# Reading an Acidic and Basic Surface: A Minibinder Against a Bacterial Acetyltransferase

The target is an acetyltransferase from an unclassified Geomicrobium, and the chain shown may be one domain of it. Everything told here, structures and outcomes alike, was predicted by computation, not measured in an assay.

The site poses a mixed chemical problem. One target helix presents Glu132, Glu135, Arg136 and Leu139, so acid, base and grease lie close together. Beside it run Asn184 and the loop from Leu185 to Gln189, which offers backbone groups for pairing and another positive charge at Arg187. Gln162, Leu163 and Gly164 form a third patch. A binder must satisfy the charges without neglecting the small greasy areas between them.

Target sequence: MIRKSSRDDAEQVARLVDVVFEPHIRRWTGNAEQEERLQLIRHFFKSEANAFSYQCTDVYENNGRVEGIVVHYPGEQDEVLFKPVMEYVKAHYPSGKTDPPDKEEPSPEYYIGLLSVSAEARGQGLGTKLIEHAEREALKTTNSTALSVREDNGQAEKLYKQLGYHYKKTHKSDELVYDYLIKNLGRPQ

The starting design was a 65-residue minibinder. Its second strand (Lys18 to Phe21) was modelled along the target's 184–189 segment, and its first helix (Lys32 to Ala43) across the target helix and the Gln162 patch.

Starting design: MSEENKPTKIIVHRAGQKWIFDLEEYKDYDDKVVQSIVNVYKADPETDKIEIHYASGEIEIIQVK

The two are predicted to dock like this:
């Protein structure tokens, strides 16, 4: 069942976030170990108005287990939602490194900022279900969605192309290279 | 004579409006794209029906409500 997350999901969600965001978080923190990374993720998840907040996260739950997550929000809010994250890590991790904001102009696409499925639940189309859920949420405000995928992850990029995502541009974040992909959900007439 | 009959357009009737997905704007779309669009709108409670238009002129109708 896909549902909105709550602060009580923090322990399970943090593990799924770390799977995807570990290289970013390690760079921000000067190579913090997993437990410290999980504490940082839980801190942001339980807080409001940031890109890792429970307010931006939906979960797939199966009998008390969080088996997948999707983080999504209007792309125009990406800079605002990451600002408190960057300020916090700069203040608490002086040996870490952060990049300036990547975007200089507004993005009209609804952004899928993170998708993570537990290893135990893979092979069941759960990633597709979570993406389609985020796409239905985007329809409330816009007709397009976007996501970033590692340039060297051809398997994931093939999957997103099968779902209707198309390459728009390449960008760099925390020394990692991403392809920014966009899906058109149709136009109202 | 046999020819490839590809979808060219999807029209979704939703909340009293038409939502148009022009498949010819996609240079090399995968056949799974059509199913992905159908899945998104089929689960939307506001969707009435979905039309899939083909290069042949054939129109496939999926009644949702």
């Amino acid at each position: 069942m896909i549902r909105k997350s709550s602060r009580d999901d923090a322990e399970q969600v943090a593990r799924l976030v770390d799977v995807v965001f570990e290289p970013h978080i390690r760079r921000w923190t000067g190579n913090a170990e997993q437990e410290e990374r999980l504490q940082l993720i839980r801190h942001f998840f339980k807080s409001e108005a940031n890109a890792f907040s429970y307010q931006c996260t939906d979960v797939y739950e199966n009998n008390g287990r969080v088996e997948g997550i999707v983080v999504h929000y209007p792309g125009e809010q990406d800079e605002v939602l990451f600002k408190p994250v960057m300020e916090y890590v700069k203040a608490h991790y002086p040996s870490g490194k952060t990049d300036p904001p990547d975007k200089e102009e507004p993005s009209p696409e609804y952004y899928i900022g993170l998708l993570s499925v537990s290893a135990e639940a893979r092979g069941q189309g759960l990633g597709t279900k979570l993406i389609e859920h985020a796409e239905r949420e985007a329809l409330k405000t816009t007709n397009s969605t976007a996501l970033s995928v590692r340039e060297d992850n051809g398997q994931a990029e093939k999957l997103y192309k099968q779902l209707g995502y198309h390459y728009k541009k390449t960008h760099k974040s925390d020394e990692l290279v991403y392809d920014y992909l966009i899906k058109n959900l149709g136009r109202p007439q | 004579m046999s020819e490839e009959n590809k979808p060219t357009k999807i029209i979704v009737h939703r909340a009293g409006q038409k939502w148009i997905f022009d498949l010819e704007e996609y240079k090399d779309y995968d056949d799974k794209v059509v199913q992905s669009i159908v899945n998104v709108y089929k689960a939307d409670p506001e969707t009435d029906k979905i039309e899939i238009h083909y290069a042949s002129g054939e129109i496939e109708i999926i009644q949702v409500k």

## 1. Glu25 to Ser

Glu25 sat in a binder loop after the second strand, with no steady contact to the target in the starting model. The mutation replaced its acidic side chain with a short, neutral one. Scoring of Glu25 to Ser against the target placed it below the running best in predicted binding, so Glu25 stayed. The variant's pose was too uncertain to read contacts from. The loss of negative charge near a basic stretch of the target may have mattered.

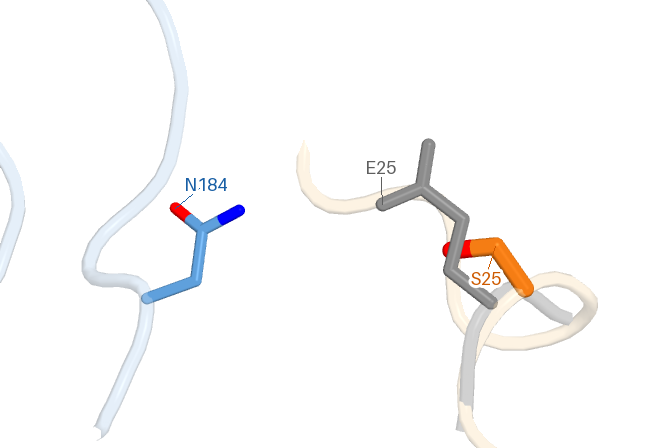
Glu25 to Ser, laid onto the earlier design's pose, near target Asn184; the old side chain is gray, the new one orange and the target blue. Only one of the repeated predictions is pictured each time, with dashes for its possible hydrogen bonds; only those that persist from model to model count as bonds in the text.

## 2. Lys18 to Asn

Lys18, on the second strand, paired backbone to backbone with target Gln189, while its side chain made no listed contact. The mutation put a shorter, neutral amide there. The Lys18 to Asn variant was set against the running best, and its predicted binding was found to be superior; Asn18 was carried forward. The backbone pairing remained, and the new side chain added a hydrogen bond and packing to Gln189. Two amides can plausibly satisfy each other well.

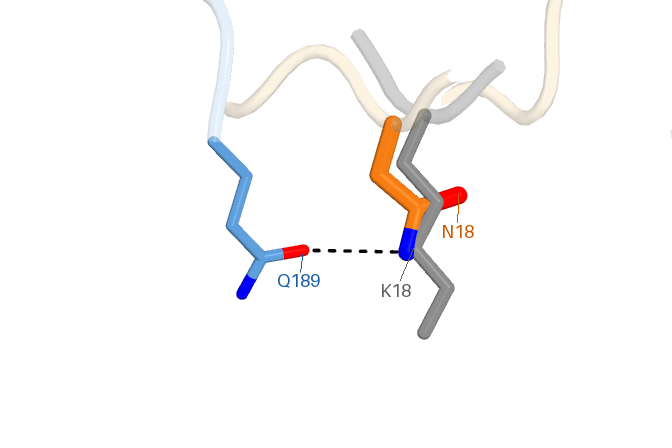
Lys18 to Asn beside target Gln189.

## 3. Arg14 to Ser

Arg14, on the first strand, reached the target helix, where its side chain hydrogen-bonded to the backbone of Leu139. Serine is far shorter and carries no charge. Predicted binding of the target after Arg14 to Ser deteriorated badly, and Arg14 was retained. No trustworthy pose emerged, so the new contacts are unknown. The likeliest reason is that serine was too short to replace the arginine's reach.

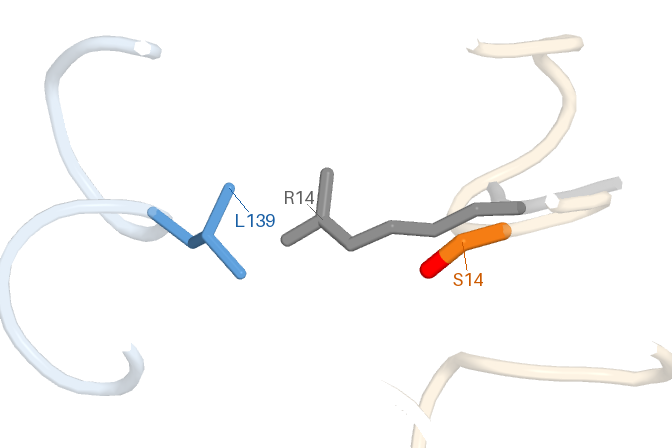
Arg14 to Ser near target Leu139.

## 4. Glu25 to Arg

The loop position came up again, now in the design carrying Asn18. Here Glu25 was modelled in a salt bridge with target Arg187, and the mutation reversed its charge. For Glu25 to Arg, predicted binding deteriorated greatly versus the running best, and Glu25 stayed. The variant gave no reliable pose. Still, a positive side chain facing Arg187 would be expected to repel where the glutamate had attracted, which also fits the smaller loss seen with neutral serine.

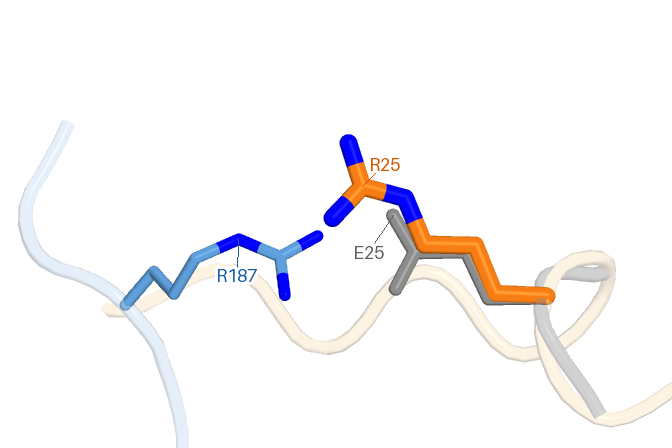
Glu25 to Arg, laid onto the earlier design's pose, near target Arg187.

## 5. Ala43 to Gln

Ala43, near the end of the binder's first helix, touched target Arg136 with only a methyl group. Glutamine is longer and polar. With Ala43 to Gln, the predicted hold of the binder on the target tightened, and Gln43 joined the running best. Gln43 still packed against Arg136. Around it, the backbones of Asn39 and Val40 gained hydrogen bonds to Arg136, and Asp44 came into contact with it too. A larger polar side chain probably suits this arginine better than a methyl group.

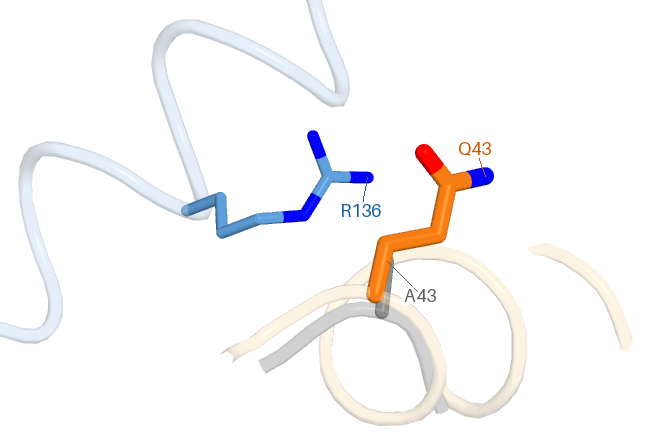
Ala43 to Gln against target Arg136.

## 6. Tyr41 to Asp

Tyr41, on the first helix, lay against target Leu139 and Leu185, and its side chain hydrogen-bonded to the backbone of Leu185. The mutation exchanged this ring for a small, charged group. Scoring of Tyr41 to Asp against the target placed it far below the running best in predicted binding; Tyr41 remained. The pose could not be trusted in detail. An aspartate beside two leucines would presumably forfeit the greasy contact that the ring supplied.

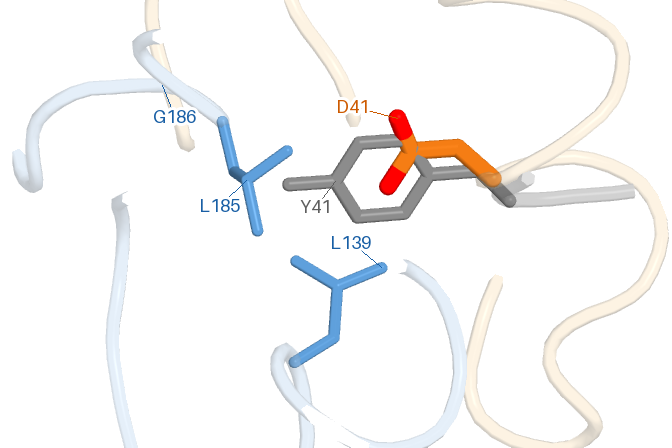
Tyr41 to Asp near target Leu139, Leu185 and Gly186.

## 7. Val33 to His with Gln43 to Asp

Two mutations were made together on the first helix. Val33 paired through its backbone with target Gln162 and packed on Gly164; Gln43 packed on Arg136. The double variant was set against the running best, and its predicted binding was found to be superior, so His33 and Asp43 were both carried forward. His33 kept the backbone pairing and touched Leu163 as well as Gly164, while Asp43 formed a salt bridge with Arg136. Either change could plausibly have helped, but this design cannot divide the credit.

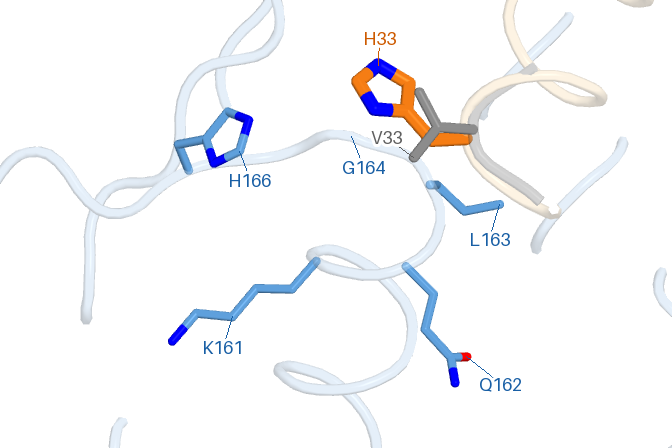
Val33 to His among target Lys161, Gln162, Leu163, Gly164 and His166.

## 8. Lys32 to Met with Ser36 to Ala

This design again paired two helix mutations. Lys32 packed on target Gln162; Ser36 packed on Leu163 and hydrogen-bonded to Lys183. Predicted binding of the target after these changes deteriorated sharply, and both old residues were kept. Met32 still touched Gln162 and Ala36 still touched Leu163, but the hydrogen bond to Lys183 was gone. Arg14 and Asp30 also lost contacts, and His33 traded its backbone pairing with Gln162 for a side-chain hydrogen bond to the backbone of Lys161. The missing hydroxyl is a reasonable suspect, though the two mutations were never separated.

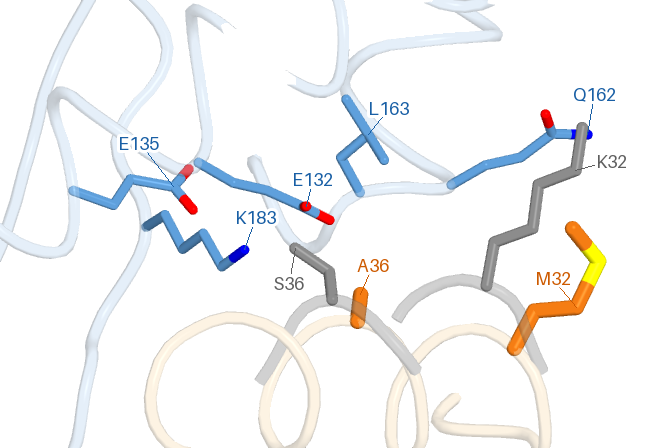
Lys32 to Met and Ser36 to Ala near target Glu132, Glu135, Gln162, Leu163 and Lys183.

## 9. Asp44 to Lys

Asp44, in the loop just after the first helix, packed on target Arg136. The mutation turned its negative charge positive. For Asp44 to Lys, predicted binding deteriorated greatly versus the running best, and Asp44 stayed. No dependable pose was available to show where the lysine went. Placing a second positive charge near Arg136 would be expected to cause repulsion.

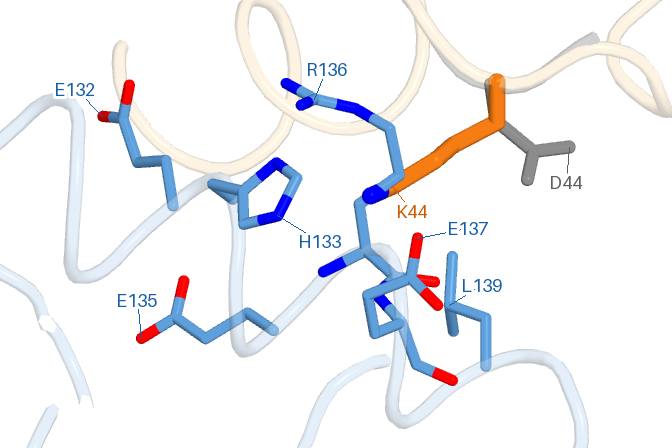
Asp44 to Lys, laid onto the earlier design's pose, near target Glu132, His133, Glu135, Arg136, Glu137 and Leu139.

## 10. Val40 to Ile

Val40 sat at the heart of the helix contact, packing on target Glu132, Glu135, Arg136 and Leu139, with its backbone hydrogen-bonded to Arg136. Isoleucine adds a single carbon. With Val40 to Ile, the predicted hold of the binder on the target loosened severely, and Val40 was retained. Ile40 kept every one of those contacts; the only listed loss was Arg14's packing on Leu139. The contacts scarcely account for so large a drop, though the extra bulk may fit poorly in a crowded place.

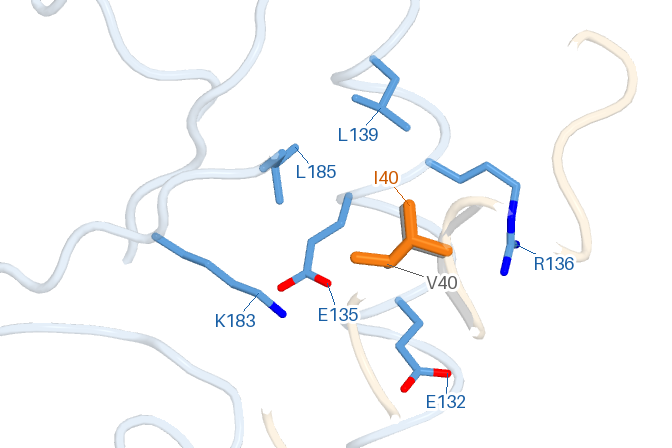
Val40 to Ile among target Glu132, Glu135, Arg136, Leu139, Lys183 and Leu185.

## 11. Ile20 to Met

Ile20, on the second strand, paired backbone to backbone with target Arg187 and packed on Gln189. Methionine is also greasy, but longer and unbranched. Scoring of Ile20 to Met against the target placed it below the running best in predicted binding, so Ile20 stayed. Met20 preserved both contacts, and Trp19 even gained one with Asn143. Nothing in the modelled contacts explains the decline.

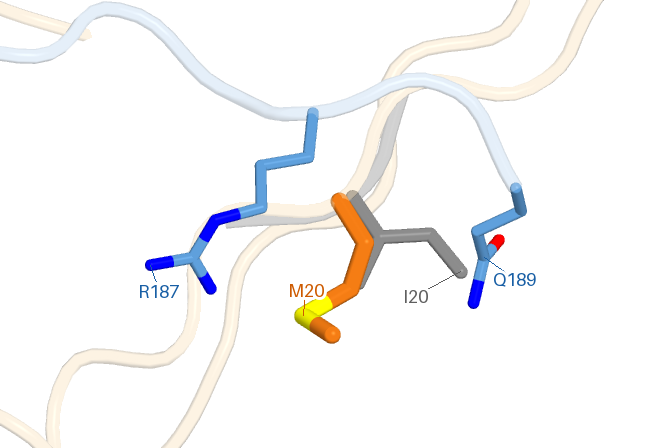
Ile20 to Met near target Arg187 and Gln189.

## 12. Phe21 to Leu

Phe21, at the end of the pairing strand, spread its ring over target Asn184, Leu185 and Gly186. Leucine is smaller and lacks the ring. The Phe21 to Leu variant was set against the running best, and its predicted binding was found to be superior; Leu21 was carried forward. Leu21 touched only Asn184, yet Ser36 gained a hydrogen bond to Glu132. The smaller side chain may have let the surroundings settle better, but direct contact alone does not explain the gain.

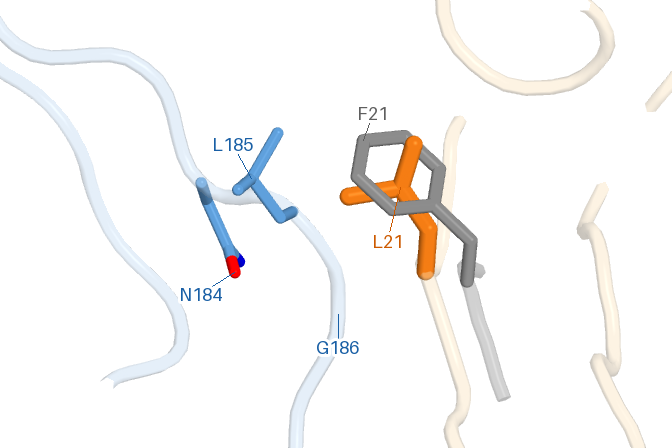
Phe21 to Leu near target Asn184, Leu185 and Gly186.

## 13. Trp19 to Met

Trp19, on the second strand, packed on target Arg187 and Pro188. The mutation replaced a broad aromatic ring with a flexible, greasy chain. Predicted binding of the target after Trp19 to Met remained comparable, and the running best kept Trp19. Met19 held both contacts and added Gly186, while Gln17 reached Pro188. Against that, Asn18 lost its side-chain hydrogen bond and packing to Gln189. These gains and losses may simply have offset each other.

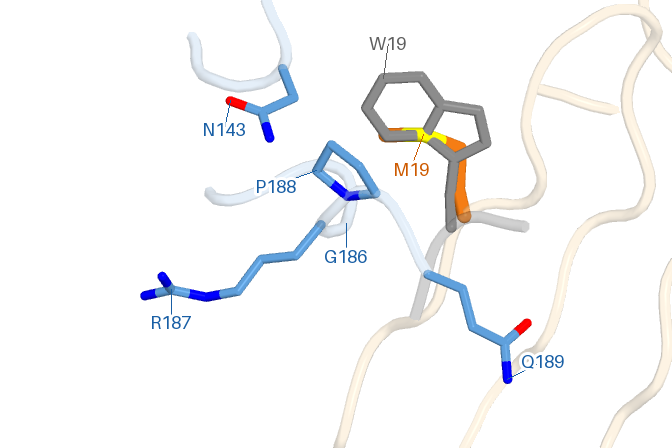
Trp19 to Met near target Asn143, Gly186, Arg187, Pro188 and Gln189.

## 14. His33 to Leu

His33 paired through its backbone with target Gln162 and packed on Leu163 and Gly164. Leucine is similar in size but purely greasy. For His33 to Leu, predicted binding deteriorated versus the running best, and His33 stayed. Leu33 kept the backbone pairing but lost the packing on both neighbors. Contacts from Trp19 to Arg187, Ser36 to Glu132 and Asp44 to Leu139 also vanished. A polar, aromatic side chain seems to suit this patch better.

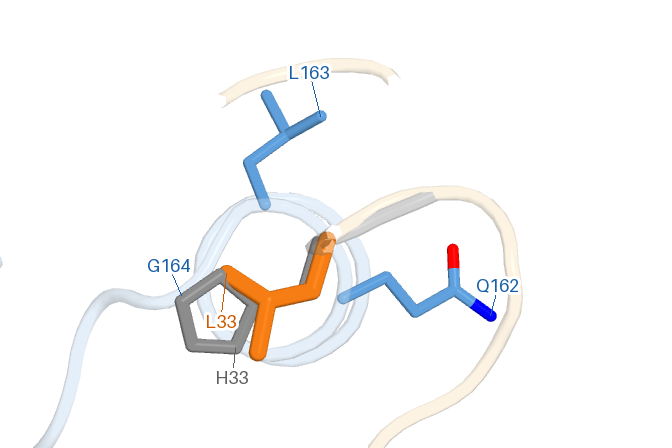
His33 to Leu near target Gln162, Leu163 and Gly164.

## 15. His33 to Ile

The same histidine, with the same contacts, was next exchanged for a branched greasy residue. With His33 to Ile, the predicted affinity of the binder for the target fell, and His33 was again retained. Ile33 kept its backbone pairing with Gln162 and its packing on Gly164, but lost Leu163; Ser36 again lost its hydrogen bond to Glu132. As with leucine, greasiness alone appears a poor substitute for the histidine ring.

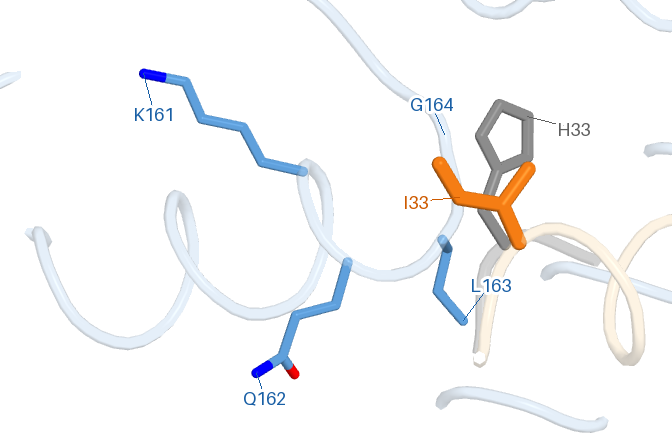
His33 to Ile near target Lys161, Gln162, Leu163 and Gly164.

## 16. Asp43 to Arg

Asp43 packed on target Arg136 and formed a salt bridge with it. The mutation reversed the charge at that contact. Scoring of Asp43 to Arg against the target placed it far below the running best in predicted binding, and Asp43 stayed. Arg43 still lay against Arg136, now with like charges close together. Ser36 lost its hydrogen bond to Glu132, and Tyr41 its packing on Leu185. Repulsion between the two arginines is the likely cause.

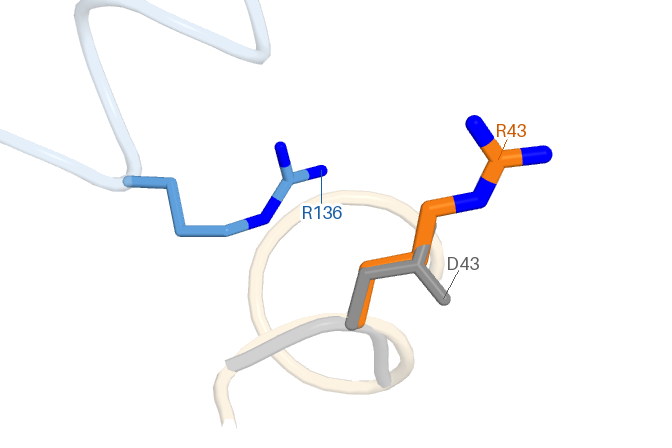
Asp43 to Arg against target Arg136.

## The best design and what the target wants

The best design overall was the one carrying Asn18, Leu21, His33 and Asp43, and its predicted binding was far better than that of the starting design.

Final design: MSEENKPTKIIVHRAGQNWILDLEEYKDYDDKHVQSIVNVYKDDPETDKIEIHYASGEIEIIQVK

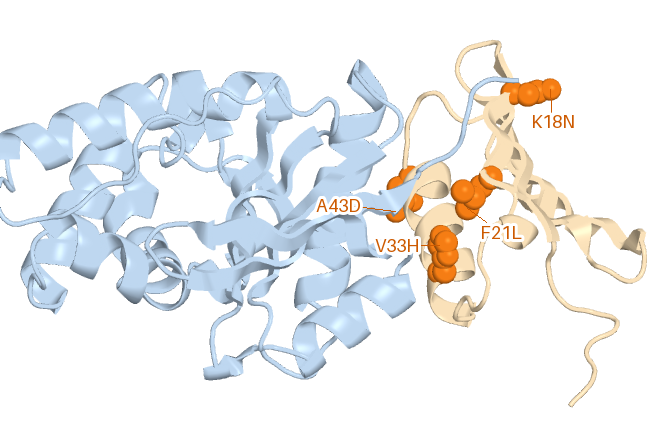
The whole final complex, with the target pale blue, the binder pale orange and the side chains that differ from the start shown as orange spheres.

The predictions favor a binder that answers this site's positive charges with negative ones. Acids belong at positions 43 and 44, near target Arg136, and at 25, near Arg187; positive side chains there should be avoided. At 43, glutamine was favored over alanine, while the further step to aspartate was tested only alongside His33.

The greasy contacts need matching shapes. Position 41 favors tyrosine, which covers Leu139 and Leu185 and also hydrogen-bonds, over a small acid. Position 40 favors valine over the slightly larger isoleucine, and position 20 favors isoleucine over methionine, although the contacts explain neither preference well. Position 21 favors leucine over phenylalanine, a reminder that more contact is not always better. Position 19 tolerates either tryptophan or methionine.

Polar reach matters as well. Position 14 favors a long arginine over serine, and 18 favors asparagine, which can engage Gln189. At 33, histidine is favored over leucine and isoleucine, though its advantage over valine was never isolated. Lysine at 32 and serine at 36 are best kept together, since only their joint replacement was tried, and it was predicted to be costly.